How does an antibody grip a surface made mostly of loops and crowded with negative charge? This site on a bacterial DUF2442 domain-containing protein poses that problem. Its aspartates and glutamates are costly to pull out of water, and they sit among exposed backbone and a few greasy side chains.

The target sequence: MMGTDEYVLVDVTDVRVLSRYVTELTFDDGSVKVIDLEDWLTGPDFGWLLEDYPAFCEVAVDSESGTIRFSNGAEFSPAGLYLAAKAAVPA

The starting antibody Fv: VH: QVQLVQSGAEVKKPGASVKVSCKASGYTFTSYAINWMRQAPGQGLEWMGWINPYTGNTKYADKFQGRVTFTLDTSISTAYMELSRLRSDDTAVYYCARSRVYYYRFDYWGQGTLVTVSS VL: DVVMTQSPLSLPVTLGQPASISCRSSQSLLYNPFFNTLHWYLQKPGQSPQLLIYKASNRASGVPDRFSGSGSGTDFTLKISRVEAEDVGVYYCMQSNGTPPTFGQGTKLEIK

This is the structural model for those sequences.
Amino acid sequence: MMGTDEYVLVDVTDVRVLSRYVTELTFDDGSVKVIDLEDWLTGPDFGWLLEDYPAFCEVAVDSESGTIRFSNGAEFSPAGLYLAAKAAVPA
Amino acid sequence: QVQLVQSGAEVKKPGASVKVSCKASGYTFTSYAINWMRQAPGQGLEWMGWINPYTGNTKYADKFQGRVTFTLDTSISTAYMELSRLRSDDTAVYYCARSRVYYYRFDYWGQGTLVTVSS
Amino acid sequence: DVVMTQSPLSLPVTLGQPASISCRSSQSLLYNPFFNTLHWYLQKPGQSPQLLIYKASNRASGVPDRFSGSGSGTDFTLKISRVEAEDVGVYYCMQSNGTPPTFGQGTKLEIK
Repeated sequence: MMGTDEYVLVDVTDVRVLSRYVTELTFDDGSVKVIDLEDWLTGPDFGWLLEDYPAFCEVAVDSESGTIRFSNGAEFSPAGLYLAAKAAVPA
Repeated sequence: QVQLVQSGAEVKKPGASVKVSCKASGYTFTSYAINWMRQAPGQGLEWMGWINPYTGNTKYADKFQGRVTFTLDTSISTAYMELSRLRSDDTAVYYCARSRVYYYRFDYWGQGTLVTVSS
Repeated sequence: DVVMTQSPLSLPVTLGQPASISCRSSQSLLYNPFFNTLHWYLQKPGQSPQLLIYKASNRASGVPDRFSGSGSGTDFTLKISRVEAEDVGVYYCMQSNGTPPTFGQGTKLEIK
């Protein structure tokens, strides 16, 4: 879903791995969403993370790009994450 | 390091066309749109449009629709801007810059390409 | 198109003194009432523009903390707490709330 033409003006402001690849994302429109990233971990930029779980868990927000970034510099589209992730359910 | 490197200065006559290149490095080329801006001597900045290297889609500012064409060579991470039917008021420095599609925050710019149109 | 109006257009400043630049838009730049789609750029003499402030108040990477942005809706301000020689150039505000993105006229900051 990288490089999409979707008209969504959001940045990711926080990221938290919940369980396995299930990841909580906070966006600058105030929303909190959850996505299972396992199926997103494909190809040369991301596939290696399925074999290096500690590296997946080191995912962090890059405030300048406005999205989550892994140690190799790879990023997901924040619009793609926003559209695919689901609203968080209260604990 | 993210870097955008543009082709060199051009001198053209009215009625000709110019093609400016913008070679990207230091990031995944298909993850960001390439935008084109221009700046006439001593003047402000004007947006010309974008191309999305992932989809191949383009958006042109209304002022340039029909005169400007954006193209790509993704094998060398390069975007091109071609402006046709040049006139003297097209004399400007032309910049490429990257952003997310529709999210116009230009975090890295090319060095600029001076295009001079004179008779 | 959204019109961006900057003032002053020329700003002579003594080294070490504060500077302030105003930017006004013809439409609100609040996006989904959470953040403002307003960015500031600095174009130093002979250089391309560089991103200085994004979303009204966030400093881009490598930008000194003497630069700050503020404002919301239609009125925005860029402040430099102590002007240094390297700060000379033209400052542009730009809205990204819609297409086309549009720039202010620029404010030329000079050391007097």

Every structure and binding effect here is computed, and none is measured. HC and LC mark the antibody's heavy and light chains, each numbered sequentially, and residues without a chain label belong to the target. The starting design is our first lead.

Is LC N97->L, at a CDR-L3 residue whose backbone hydrogen-bonds to target Y7, bad news for binding? No, predicted binding rises sharply, and this candidate becomes the current lead. The backbone bond survives, and HC Y102 gains contact with E6. Leucine may help the neighboring loops settle, though the contacts hardly explain so large a gain.

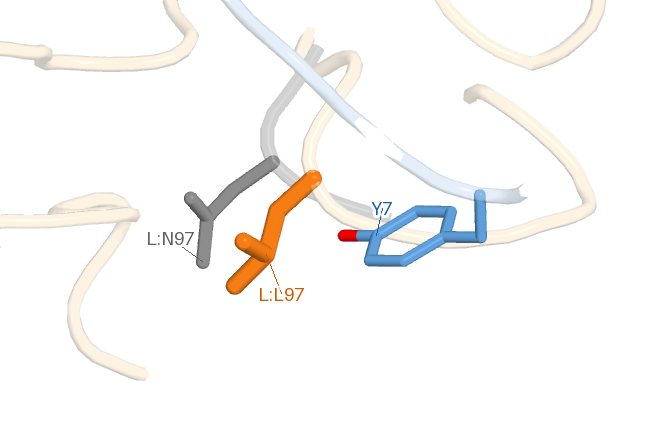
LC N97->L beside target Y7, with the old side chain gray, the new one orange and target residues blue. Only one of the repeated predictions is pictured each time, with dashes for its possible hydrogen bonds; only those that persist from model to model count as bonds in the text.

Is LC F34->G, which removes a CDR-L1 ring resting against D29, an upgrade? Yes, it's a predicted upgrade, and it carries forward. Glycine makes no lasting contact, but HC T28 reaches D45, while HC S31 and HC N52 bond to the backbone of E75 and T4, respectively. HC R105 loses its D11 salt bridge. A more flexible loop may let the antibody shift its seat.

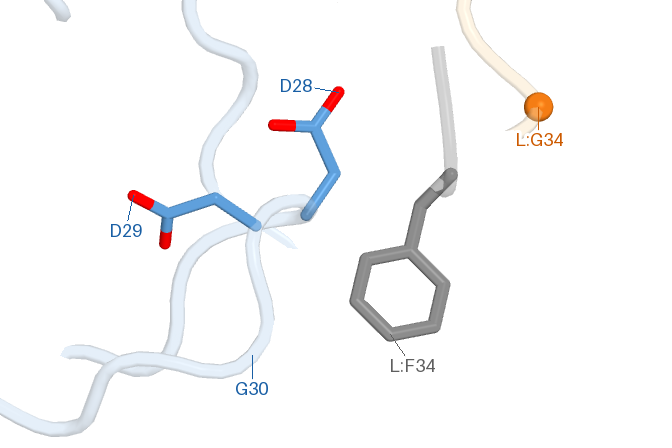
LC F34->G near target D28, D29 and G30.

Compared with the current lead, does HC D107->S, at a CDR-H3 position with no stable target contact, improve binding? No, modelled binding declines, and the lead stays. Serine grazes E64 and HC R105 regains its D11 bridge, but HC N52 loses its bond to T4. Removing an acid near an acidic target sounds helpful, and these contacts don't clearly explain the decline.

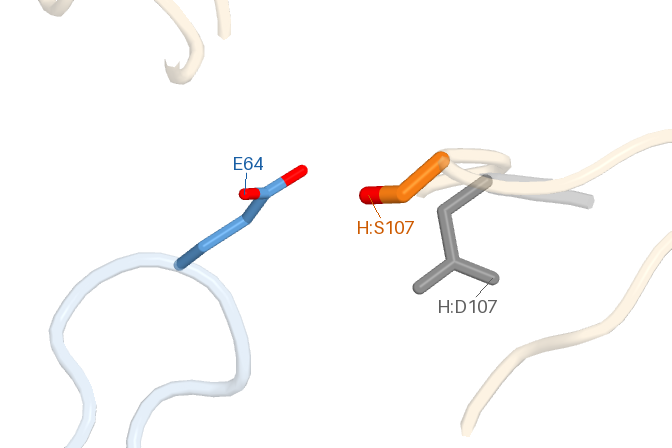
HC D107->S near target E64.

Is it bad news to combine HC S31->N, HC D107->S, LC G34->F and LC S96->A? In the lead, HC S31 bonds to the E75 backbone, LC S96 brushes L9, and the other two lack regular contacts. No, predicted binding rises, and all four mutations enter the current lead.

HC N31 lies against M2, HC S107 hydrogen-bonds to E64, LC F34 returns to D29, and LC A96 still brushes L9. Among other shifts, HC R98 gains a salt bridge to E64. Better pairing around that glutamate may help, but no single mutation can take the credit, especially as HC D107->S alone scores worse.

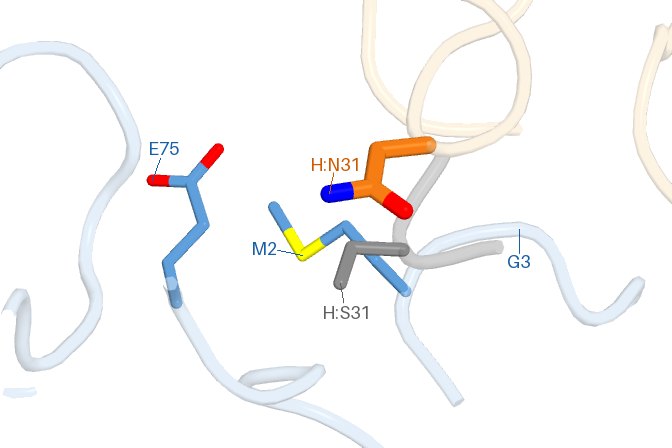
HC S31->N with target M2, G3 and E75.

Is the set HC T55->H, HC R98->T, HC Y103->F and LC F34->V an upgrade? In that order, the old residues skim G3 and D5, bridge to E64, cover L9 while hydrogen-bonding to D11, and touch D29. No, it's a steep predicted downgrade, with no reliable bound structure. Losing the charge and hydroxyl that partner two target acids is a plausible cause, though the effects can't be separated.

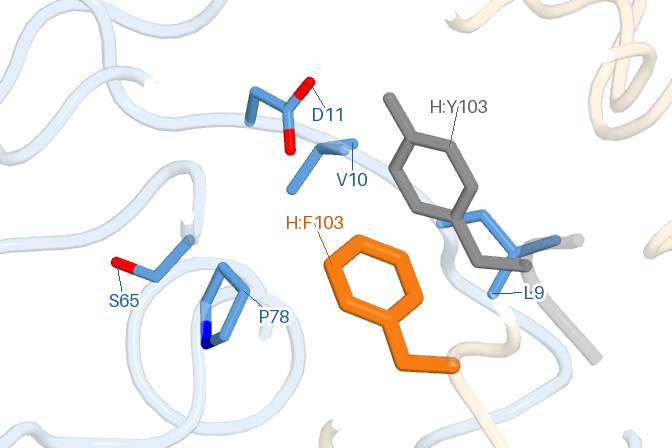
HC Y103->F with target L9, V10, D11, S65 and P78.

HC R100 in CDR-H3 forms a salt bridge with D11, bonds to the backbone of V10 and S65, and leans on P78. Does HC R100->N improve on the lead? No, computed binding falls sharply, and the antibody's placement becomes uncertain. Asparagine can donate hydrogen bonds, but it is neutral and probably too short to span those partners.

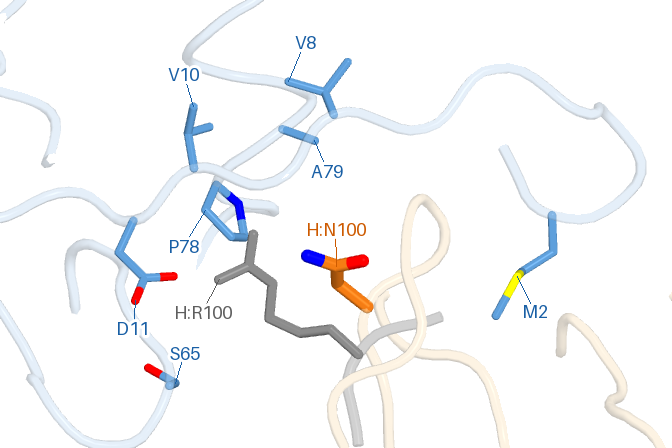
HC R100->N among target V10, D11, S65 and P78.

Do HC N31->E, HC Y54->I, LC Y31->K and LC F35->Y together spell trouble? The two HC residues touch M2 and G3, respectively. LC Y31 covers Y7 and L9 and bonds to the L9 backbone, while LC F35 sits against L9, V10 and D28. Yes, predicted binding suffers badly, leaving no trustworthy complex. Disturbed packing around L9 and an extra acid facing an acidic surface could both contribute.

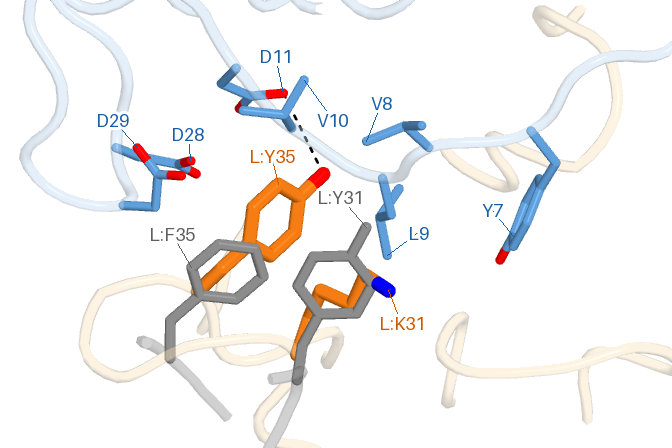
LC F35->Y and LC Y31->K near target Y7, L9, V10 and D28.

Is HC N57->S, which shortens a CDR-H2 residue hydrogen-bonded to D5, an upgrade? No, it's a sideways move in the predictions, so the lead keeps asparagine. Serine also bonds to D5, suggesting that either small polar side chain can do this job.

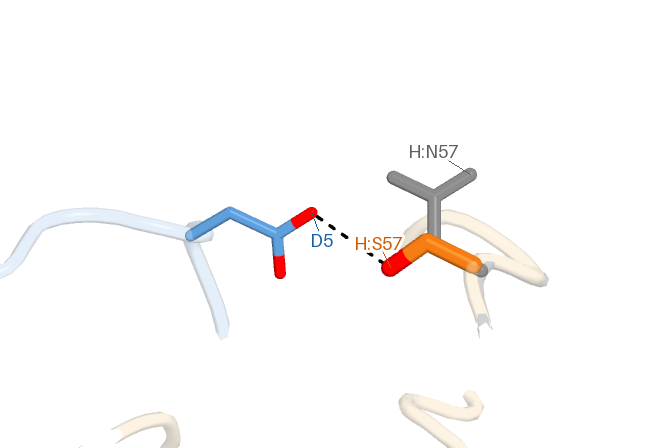
HC N57->S beside target D5.

Does binding improve with HC N31->W, HC R105->N, HC S107->E and LC Y31->V? HC N31 touches M2, HC R105 holds D11 and the backbone of S63 and E64, HC S107 bonds to E64, and LC Y31 covers Y7 and L9. No, expected binding drops far below the lead's, and no dependable arrangement emerges. The candidate removes a positive charge, puts an acid beside E64 and gives up a ring at L9, any of which might hurt.

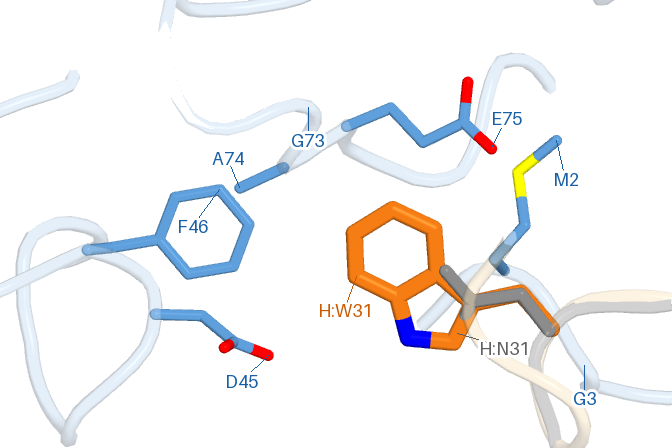
HC N31->W, overlaid on the earlier design's pose, near target M2, G3, D45 and E75.

Is the reversal HC N31->S bad news, given that this CDR-H1 asparagine rests on M2? No, the predicted news is neutral, and the lead is unchanged. Serine only grazes M2, and HC Y32 loses its packing against E75. Asparagine therefore seems unnecessary for the earlier four-mutation gain.

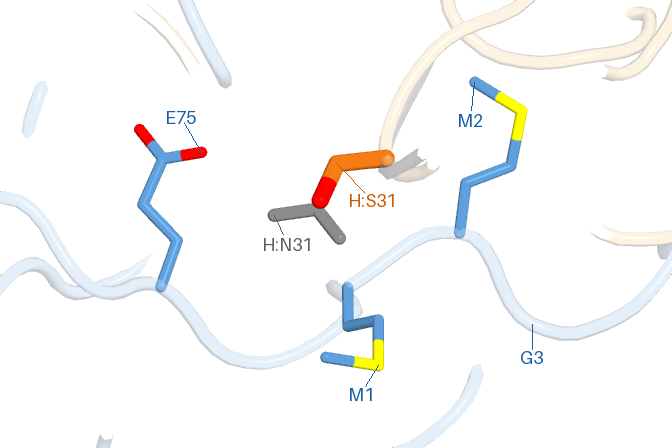
HC N31->S with target M1, M2, G3 and E75.

Is HC Y102->R, replacing a CDR-H3 ring that lies against D5 and Y7, an upgrade? No, it's a large computed downgrade. Arginine still touches Y7, and HC T55 and HC N57 add contacts with D5. However, LC Y31 loses its Y7 packing and L9 backbone bond, and LC L97 lets go of Y7. The ring probably helps hold this stretch where the LC can reach it, which positive charge doesn't replace.

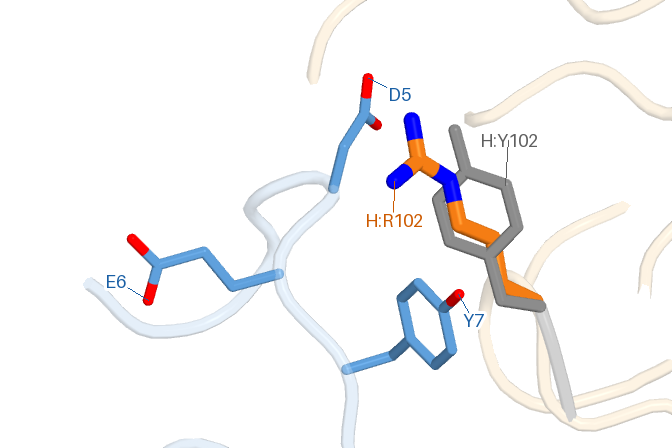
HC Y102->R beside target D5, E6 and Y7.

Does LC P100->T, at a CDR-L3 position with no persistent target contact, improve on the current lead? No, predicted binding is on a par, and proline stays. Threonine doesn't engage the target either, so the loop apparently tolerates both.

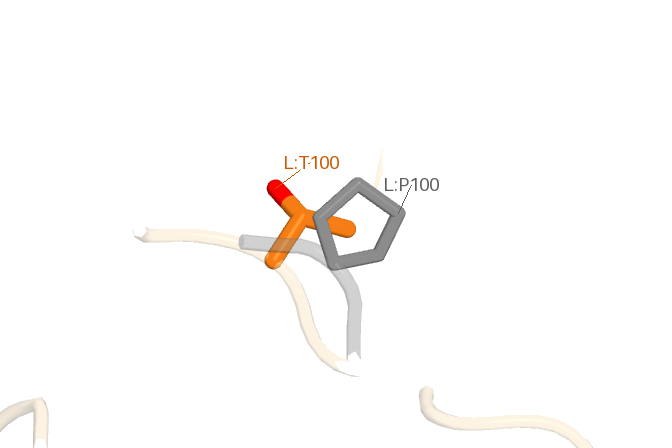
LC P100->T, with no target residue close enough to draw.

Is HC R98->L, at the CDR-H3 arginine paired with E64, bad news? Yes, modelled binding suffers. Leucine finds no stable partner, HC Y32 loses its E75 packing, and HC R100 loses its S65 backbone bond. The salt bridge likely steadies the target loop carrying E64 and S65, which a hydrocarbon side chain is ill-suited to do.

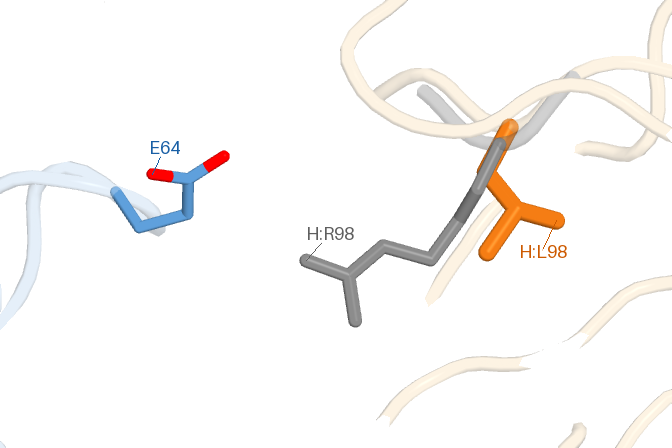
HC R98->L near target E64.

Is LC F35->D an upgrade on the CDR-L1 ring nestled against L9, V10 and D28? No, it's a severe predicted downgrade, without a credible bound pose to inspect. Aspartate presumably strips away hydrophobic cover while bringing negative charge up to D28.

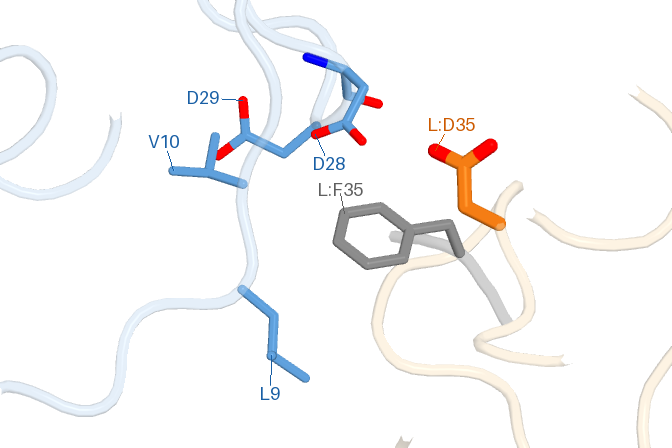
LC F35->D with target L9, V10, D28 and D29.

HC W50 in CDR-H2 only skims D5, so does HC W50->L improve binding? No, computed binding is about level, and the lead stands. Leucine has no regular target contact, and HC Y102 loses its packing on Y7. Neither the tryptophan nor that particular contact appears essential.

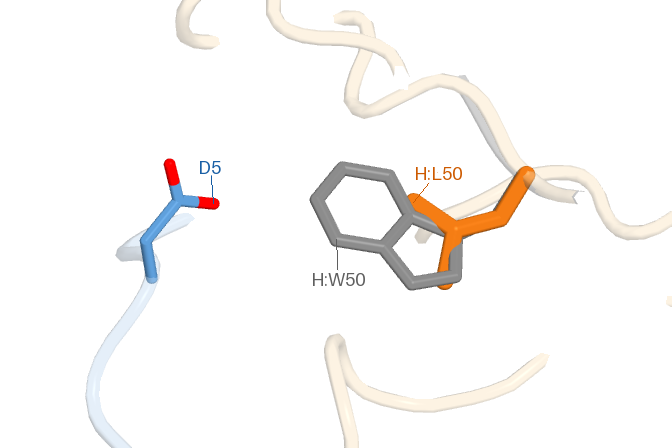
HC W50->L near target D5.

Is HC Y32->A bad news, when this CDR-H1 tyrosine lies against M2 and E75 and hydrogen-bonds to the latter? Yes, predicted binding weakens. Alanine holds neither partner, and HC N31 also slips off M2. A methyl group probably lacks the reach to secure this edge of the site.

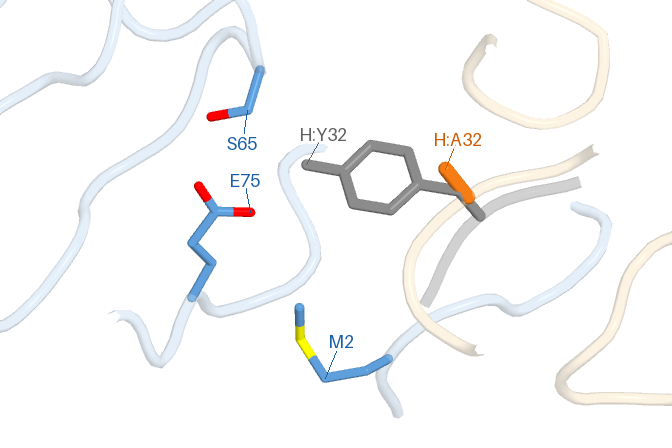
HC Y32->A with target M2, S65 and E75.

Is the combination HC Y32->D, LC Y31->F, LC F34->I and LC T37->K an upgrade? In order, the old residues hold M2 and E75, cover Y7 and L9 with a bond to the L9 backbone, touch D29, and brush L9. No, it's a major predicted downgrade, and the complex is too uncertain to read. An acid facing E75 and the missing LC Y31 hydroxyl are reasonable suspects, but neither is tested alone.

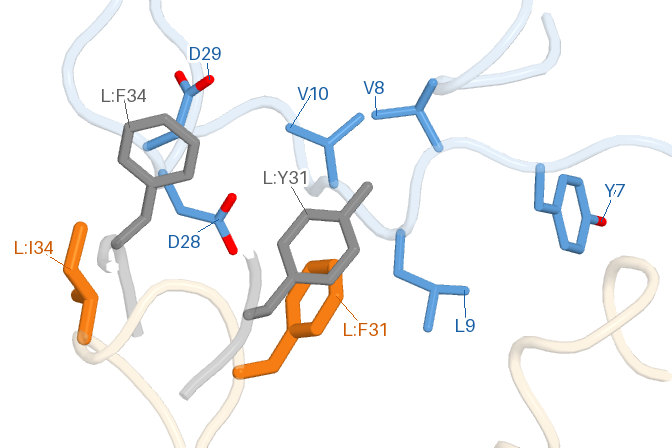
LC Y31->F and LC F34->I near target Y7, L9, D28 and D29.

The best design overall is the fourth candidate, with far better predicted binding than the start. It carries HC S31->N, HC D107->S, LC S96->A and LC N97->L, with LC F34 restored.

Its sequence: VH: QVQLVQSGAEVKKPGASVKVSCKASGYTFTNYAINWMRQAPGQGLEWMGWINPYTGNTKYADKFQGRVTFTLDTSISTAYMELSRLRSDDTAVYYCARSRVYYYRFSYWGQGTLVTVSS VL: DVVMTQSPLSLPVTLGQPASISCRSSQSLLYNPFFNTLHWYLQKPGQSPQLLIYKASNRASGVPDRFSGSGSGTDFTLKISRVEAEDVGVYYCMQALGTPPTFGQGTKLEIK

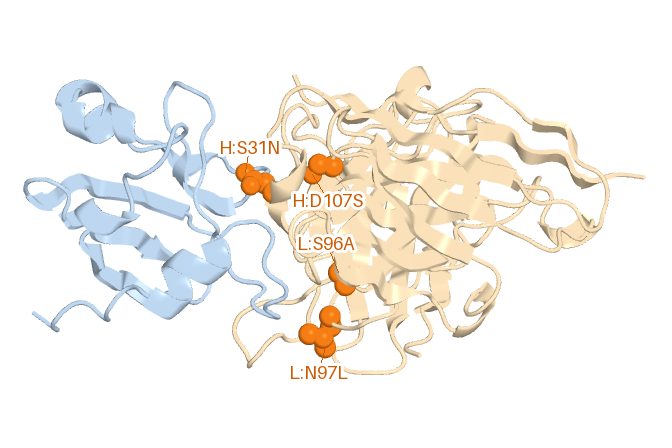
The whole final complex, with the target pale blue, the antibody pale orange and side chains that differ from the start as orange spheres.

So what does this target want? The predictions favor long, positive side chains placed at particular acids: HC R100 at D11 and the nearby backbone, and HC R98 at E64. They also favor aromatic rings, with LC F35 over L9 and V10, HC Y102 along D5 and Y7, and HC Y32 at M2 and E75. HC Y103, HC R105 and LC Y31 fit the same picture, though they are only ever changed alongside other residues.

Around that core, the predictions prefer leucine to asparagine at LC 97, accept asparagine or serine at HC 31 and HC 57, and leave some freedom at HC 50 and LC 100. The best choices at HC 107 and LC 34 may depend on the accompanying mutations. They argue against shortening the anchoring arginines, putting acids opposite the target's own, or trading a well-seated ring for a charge, even a positive one.